The target was a biotin-dependent enzyme from Rikenellaceae, or possibly one domain of it, with the sequence: MSKKEELNPDYTTFIIDDTKYETIVPTKVSNRKAWERPNPNMITSFLPGTILELYVKEGDVVKAGDKLLLFEAMKMHTAITAPFDATVKAIKISTGDKVPKGELLIELK

The starting binder was a nanobody (VHH), numbered here sequentially rather than by an antibody scheme: QVQLQESGGGLVQAGGSLRLSCAASGSIPARYAMTWYRQAPGKQREWVATMFSGGSTRYASSVEGRFTLSRDNAKNTVYLQMNSLKPEDTAVYYCNLGTRRDDYWGQGTQVTVSS

The predicted pose of the binder on its target:
Amino acid sequence: MSKKEELNPDYTTFIIDDTKYETIVPTKVSNRKAWERPNPNMITSFLPGTILELYVKEGDVVKAGDKLLLFEAMKMHTAITAPFDATVKAIKISTGDKVPKGELLIELK
Amino acid sequence: QVQLQESGGGLVQAGGSLRLSCAASGSIPARYAMTWYRQAPGKQREWVATMFSGGSTRYASSVEGRFTLSRDNAKNTVYLQMNSLKPEDTAVYYCNLGTRRDDYWGQGTQVTVSS
Repeated sequence: MSKKEELNPDYTTFIIDDTKYETIVPTKVSNRKAWERPNPNMITSFLPGTILELYVKEGDVVKAGDKLLLFEAMKMHTAITAPFDATVKAIKISTGDKVPKGELLIELK
Repeated sequence: QVQLQESGGGLVQAGGSLRLSCAASGSIPARYAMTWYRQAPGKQREWVATMFSGGSTRYASSVEGRFTLSRDNAKNTVYLQMNSLKPEDTAVYYCNLGTRRDDYWGQGTQVTVSS
């Protein structure tokens, strides 16, 4: 039970840019660009980890909250979910792949 | 549209073995994660082990080396072989099938390990 809620959260609705900028608590207007996602259709890893399961294929229509994949990082299994209604344009990874932080996993359209 | 049936629980002395089964029926998607959780009285449910649709497995550190997942694809059934059981393994064991949109749960099967 201790990990159940961590496996199902809407965790992937949040994407943060490079650590060069402040990521959570901006104090100046000039730092606001660090909060913008480069492309909200590009689903990237926020930690290094392993792709455990893919729930979608290219061309699938998904709703916000649908699980796209299951990801293992720091001994935790986390579902990466669709941030909005979309179609899966491309899948850049396969089950078993180890990916670094910031790796493009799935492109939406 | 998926139903899960757990079985194989019971009473066993410490050091003994049990094999749990989680049989899935209905419209099972090709991609899923089949997970065992357990919950002891007064405690939060904890993750035990997961088998992914491609056959790979992951185990909680408290059970690794003692518990083994296996699968019979013809029966859509995942097994949890539990060896070297300890009193702290006493819990209701639940199976979960995680899919794109849903999490399906069985009713649970009681495992009791006496000292």

The site covered target strands carrying L52, E53, D60, L70, E72 and H77, and loops carrying Y55, V56, D66 and K67. In the binder's CDR1, R31 lay against target L54 and Y55. In CDR2, F52 rested on target L52 and L70, S53 hydrogen-bonded to E53, and R58 formed a salt bridge with E72. In CDR3, R100, R101 and D103 paired with target D60, D66 and K67, respectively. All structures and binding effects described here were computed, not measured.

In the starting binder, F52A/D102N was predicted to boost binding. Alanine gave up the ring's packing on target L52 and L70, while N102 made a backbone hydrogen bond to target K67. The binder shifted, bringing its framework W47 into a hydrogen bond with target H77 and its R31 into one with the V56 backbone. Removing the ring may have allowed a better overall fit, although neither mutation was tested alone. This candidate became the best design so far.

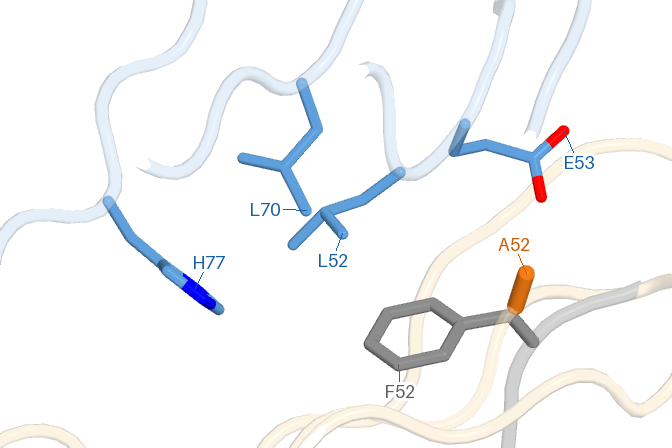
F52A near target L52, E53, L70 and H77, with the old side chain gray, the new one orange and target residues blue. Here and below, any dashes link polar atoms that lie close in one sampled model; some don't hold up in repeat predictions, and the text doesn't count them.

Variant R31Y/T99W behaved in the prediction as a severely compromised binder. Binder R31 had hydrogen-bonded to the backbone of target V56, and T99 had used its own backbone to bond to K67. Large aromatic rings may have disturbed these contacts, but the candidate could not be placed reliably on the target.

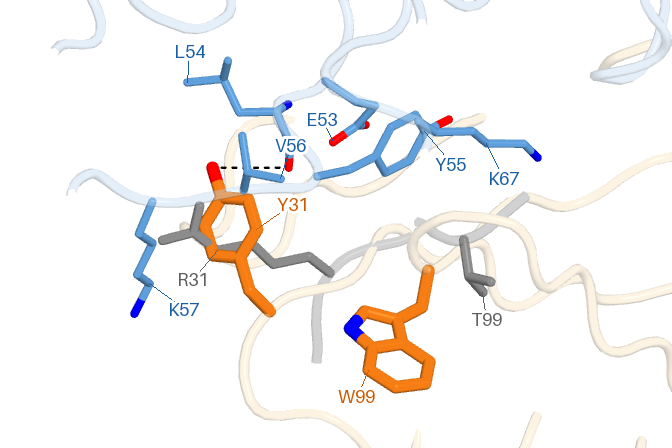
R31Y/T99W near target Y55, V56 and K67.

Following S53G/G98S, the complex showed impaired binding in the model. Binder G53 kept the backbone hydrogen bond to target E53 but lost the one from the serine hydroxyl, and R31 lost its bond to target V56. New hydrogen bonds from binder S98 to target Y55 and K67 apparently did not compensate.

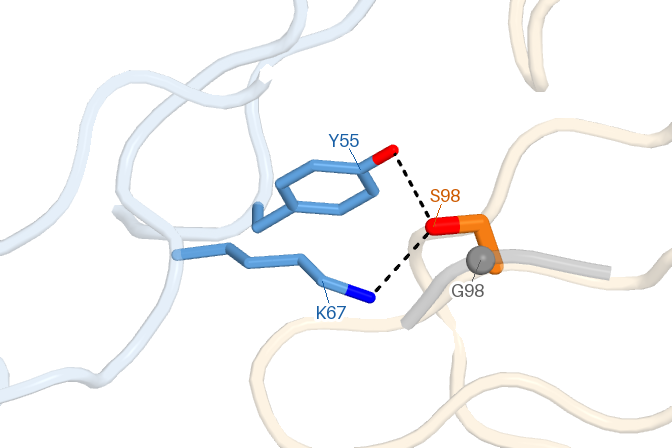
G98S near target Y55 and K67.

The binder bearing R58M/G98E was predicted to underperform the best design so far. Binder M58 still touched target L52 but could not form the salt bridge with E72. Binder E98 gained a salt bridge with target K67, yet the pose moved, breaking the hydrogen bonds from binder W47 to target H77 and from R100 to the Y55 backbone. These losses plausibly outweighed the new contacts.

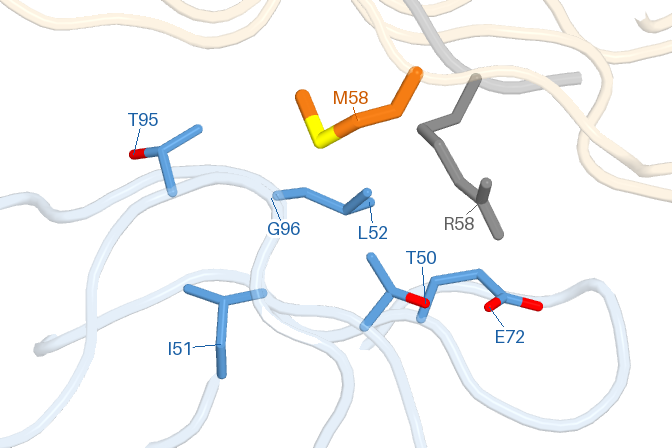
R58M near target L52, E72 and G96.

The Y32L/R101K variant was expected to lose much of its affinity, and no dependable pose emerged. Binder Y32 had only grazed target E53 and Y55, whereas R101 had formed a salt bridge with D66. Lysine preserved the charge, so the cause may have been the loss of arginine's broad guanidinium group or of the tyrosine's support for CDR1.

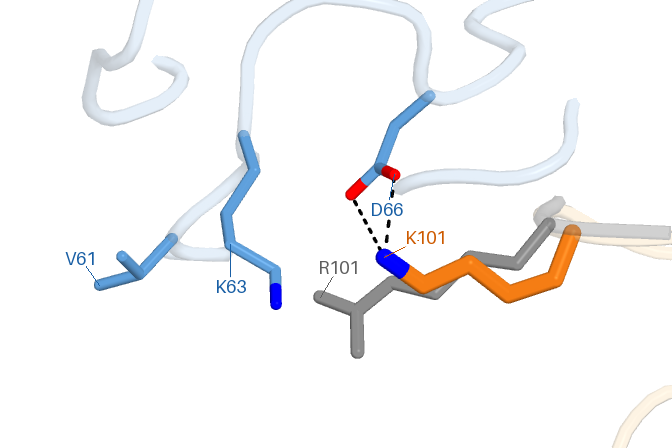
R101K near target V61, K63 and D66.

In the best design so far, R31I/N102Q reduced predicted binding. Binder I31 lay against target Y55 but had no side-chain donor for the V56 backbone, and Q102 lost the backbone hydrogen bond to target K67. Either missing bond could have accounted for the decline.

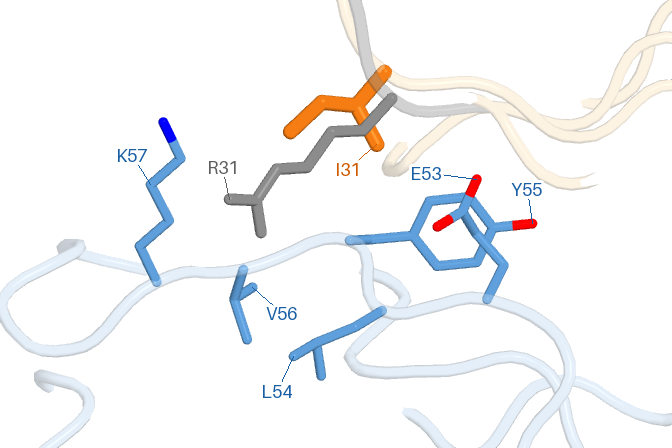
R31I near target L54, Y55 and V56.

Variant T99Q/R100W was modelled as a far poorer binder, with an uncertain position on the target. Binder R100 had formed a salt bridge with target D60, rested on D66 and hydrogen-bonded to the backbones of Y55 and K67. Tryptophan could not replace that charge, and changing binder T99 may have further unsettled the loop's hold on target K67.

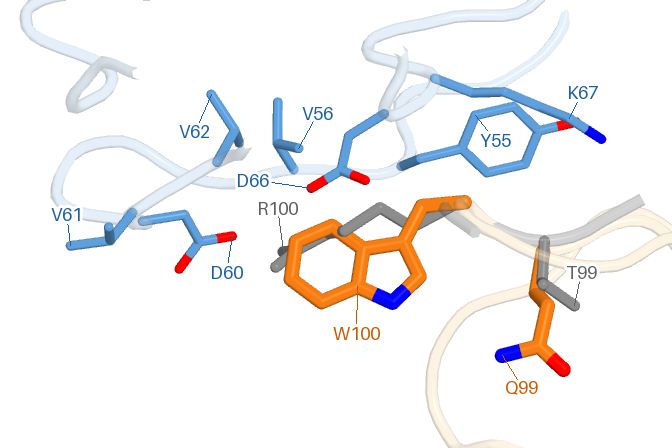
T99Q/R100W near target Y55, D60, D66 and K67.

Following R31F/R101L, the complex showed greatly impaired computed binding and no well-defined arrangement. The binder's arginines had engaged the backbone of target V56 and the carboxylate of D66. Hydrophobic replacements could satisfy neither partner, which probably contributed to the loss.

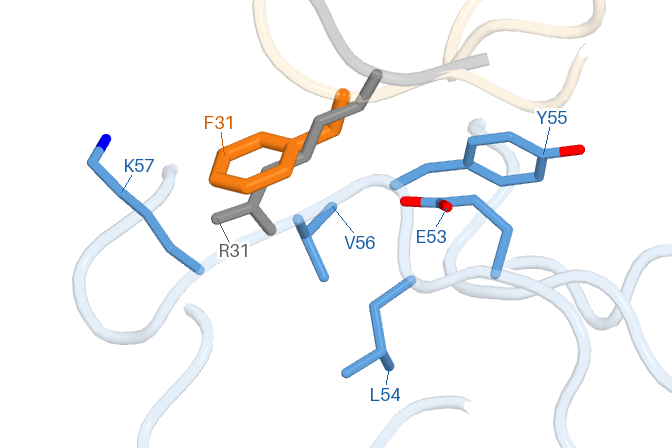
R31F near target L54, Y55 and V56.

The binder bearing A33G/G98F fell far below the best design so far in predicted binding. Binder A33 had lightly touched target E53, Y55 and L70, and G98 had sat near Y55 and K67. Glycine may have loosened CDR1, or phenylalanine may have crowded the interface, but the model was too uncertain to show which.

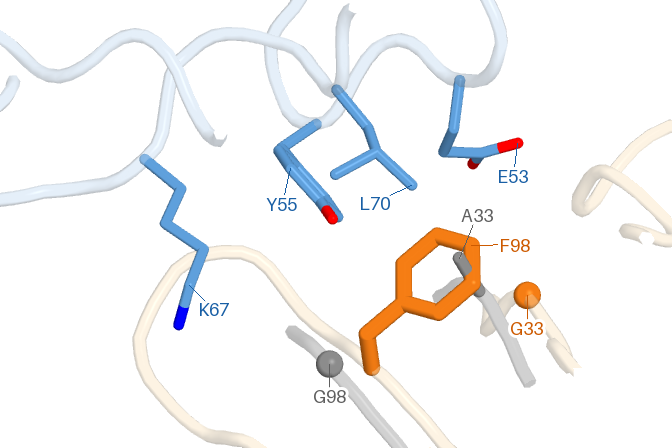
A33G/G98F near target E53, Y55, K67 and L70.

The A52F/R58Y variant was predicted to lose affinity sharply and yielded no trustworthy complex. It restored the original ring beside target L52 while removing the binder's salt bridge with E72. Since the starting design had bound with F52 in the model, the lost charge or the combined bulk of the rings was a likelier cause than phenylalanine alone.

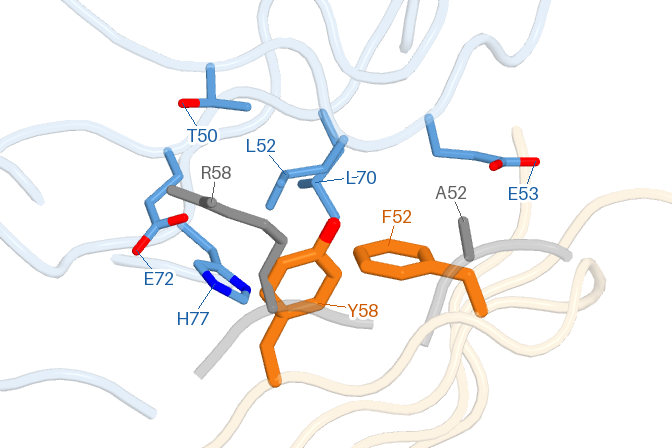
A52F/R58Y near target L52, L70 and E72.

In the best design so far, S56E/R58N lowered computed binding. Binder E56 gained packing on target T95 and G96, and N58 remained against L52, but the salt bridge with E72 disappeared. Every replacement of binder R58 had accompanied a decline, suggesting that this charge pair was worth keeping.

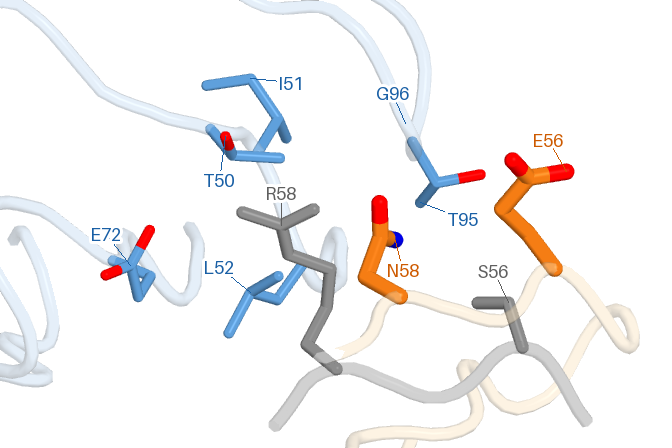
S56E/R58N near target L52, E72, T95 and G96.

Variant T50Y/S53N was predicted to be a badly compromised binder and could not be positioned with confidence. Binder T50 had touched target L52 and hydrogen-bonded to H77, while S53 had bonded to E53. Both replacements were larger and may not have fitted so close to the target's strands.

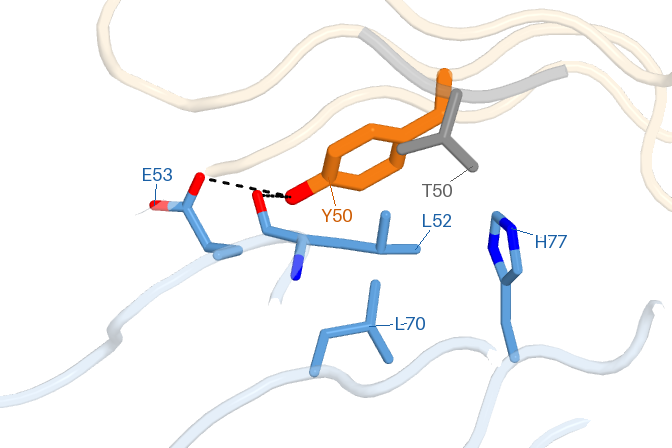
T50Y near target L52, L70 and H77.

Following Y32H/G98E, the complex showed improved binding in the model. Binder H32 made only slight contact, like the tyrosine before it. Binder E98, however, hydrogen-bonded to target Y55 and lay along Y55 and K67, where glycine had offered almost nothing. Binder R58 also no longer sat close to the like charge of target K98. The earlier decline with G98E therefore may have come from its partner, R58M, although the contribution of H32 here remained unknown. Both mutations were carried forward.

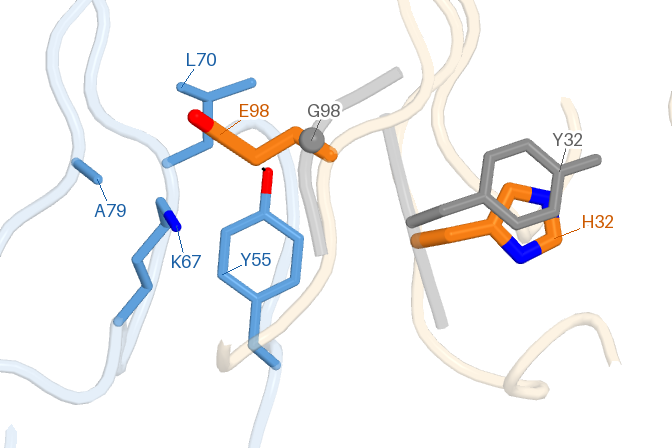
Y32H/G98E near target Y55, K67 and L70.

The binder bearing T50N/S53D was computed to underperform the best design so far by a wide margin, without a credible pose. Binder T50 had rested on target H77, and S53 had hydrogen-bonded to E53. Aspartate would be expected to repel that glutamate, while asparagine offered the histidine less nonpolar surface.

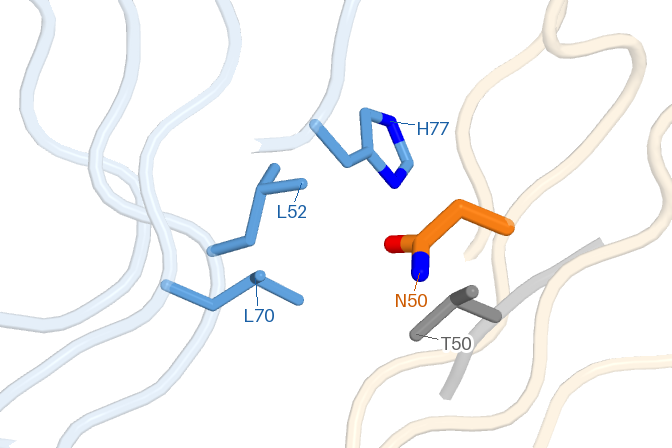
T50N near target L52, L70 and H77.

The A33E/R100L variant was expected to lose a great deal of affinity, and its placement was unresolved. Binder A33 had lain against target E53, so glutamate there risked charge repulsion. Leucine also removed the salt bridge between binder R100 and target D60. Either change could have been responsible.

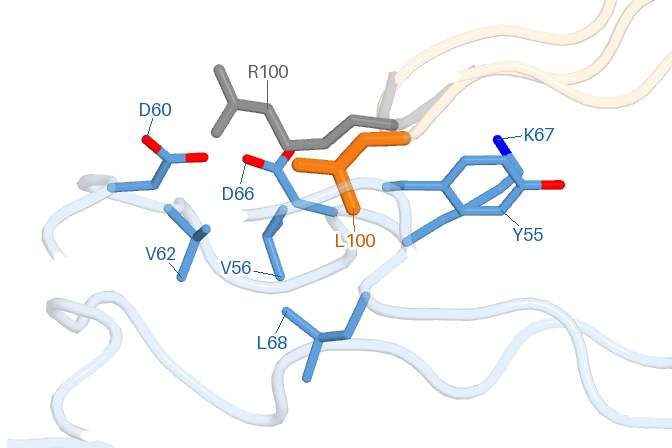
R100L laid onto the earlier design's pose, near target V56, D60, D66 and K67.

In the best design so far, A33V/T50I greatly boosted predicted binding. Binder V33 extended the alanine's contact with target E53 to Y55 and L70, while I50 remained against H77. Binder W47 gained a hydrogen bond to the backbone of target K75, and R100 added packing on D60. Modestly larger, branched hydrophobic side chains apparently filled space that the glycine, glutamate, tyrosine and asparagine tried at these positions had not suited. The gain belonged to the pair, and both mutations were kept.

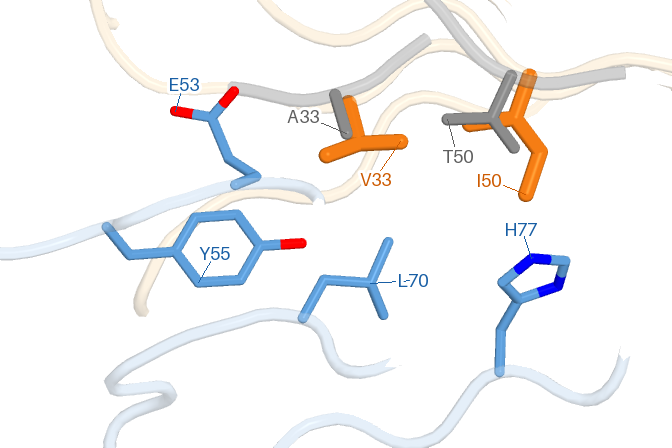
A33V/T50I near target E53, Y55, L70 and H77.

This candidate was the best overall, with a confidently modelled interface and far better predicted binding than the start. It carried Y32H/A33V/T50I/F52A/G98E/D102N and had the sequence: QVQLQESGGGLVQAGGSLRLSCAASGSIPARHVMTWYRQAPGKQREWVAIMASGGSTRYASSVEGRFTLSRDNAKNTVYLQMNSLKPEDTAVYYCNLETRRNDYWGQGTQVTVSS

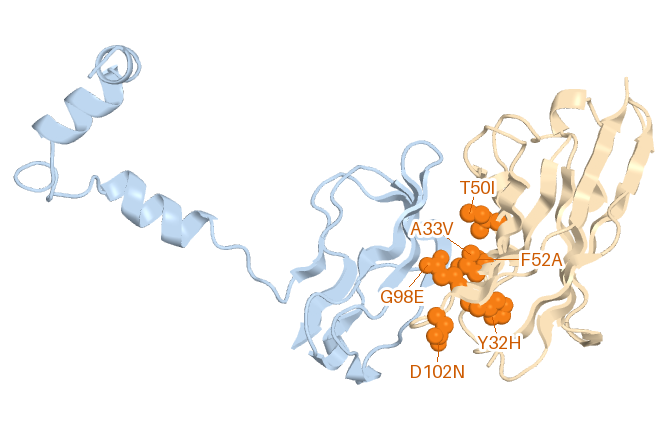
The whole final complex, with the target pale blue, the binder pale orange and side chains that differ from the start as orange spheres.

The predictions favored a binder with compact hydrophobic contacts surrounded by polar ones, though paired mutations left each position's share uncertain. Valine at binder position 33 covered target Y55 and L70, isoleucine at 50 and the framework W47 met target H77, and a small alanine suited position 52. Binder S53 supplied a hydroxyl for target E53, and E98 lay along target K67, which the CDR3 backbone also held. Binder arginines at 58, 100 and 101 paired with target E72, D60 and D66, while R31 reached the backbone of target L54 and V56. At the edge, binder Y59 and E64 engaged target K75.

The predictions disfavored replacing any of those arginines, placing acidic side chains at binder positions 33 or 53 next to target E53, and introducing aromatic rings at binder positions 31, 50, 58 or 98 to 100.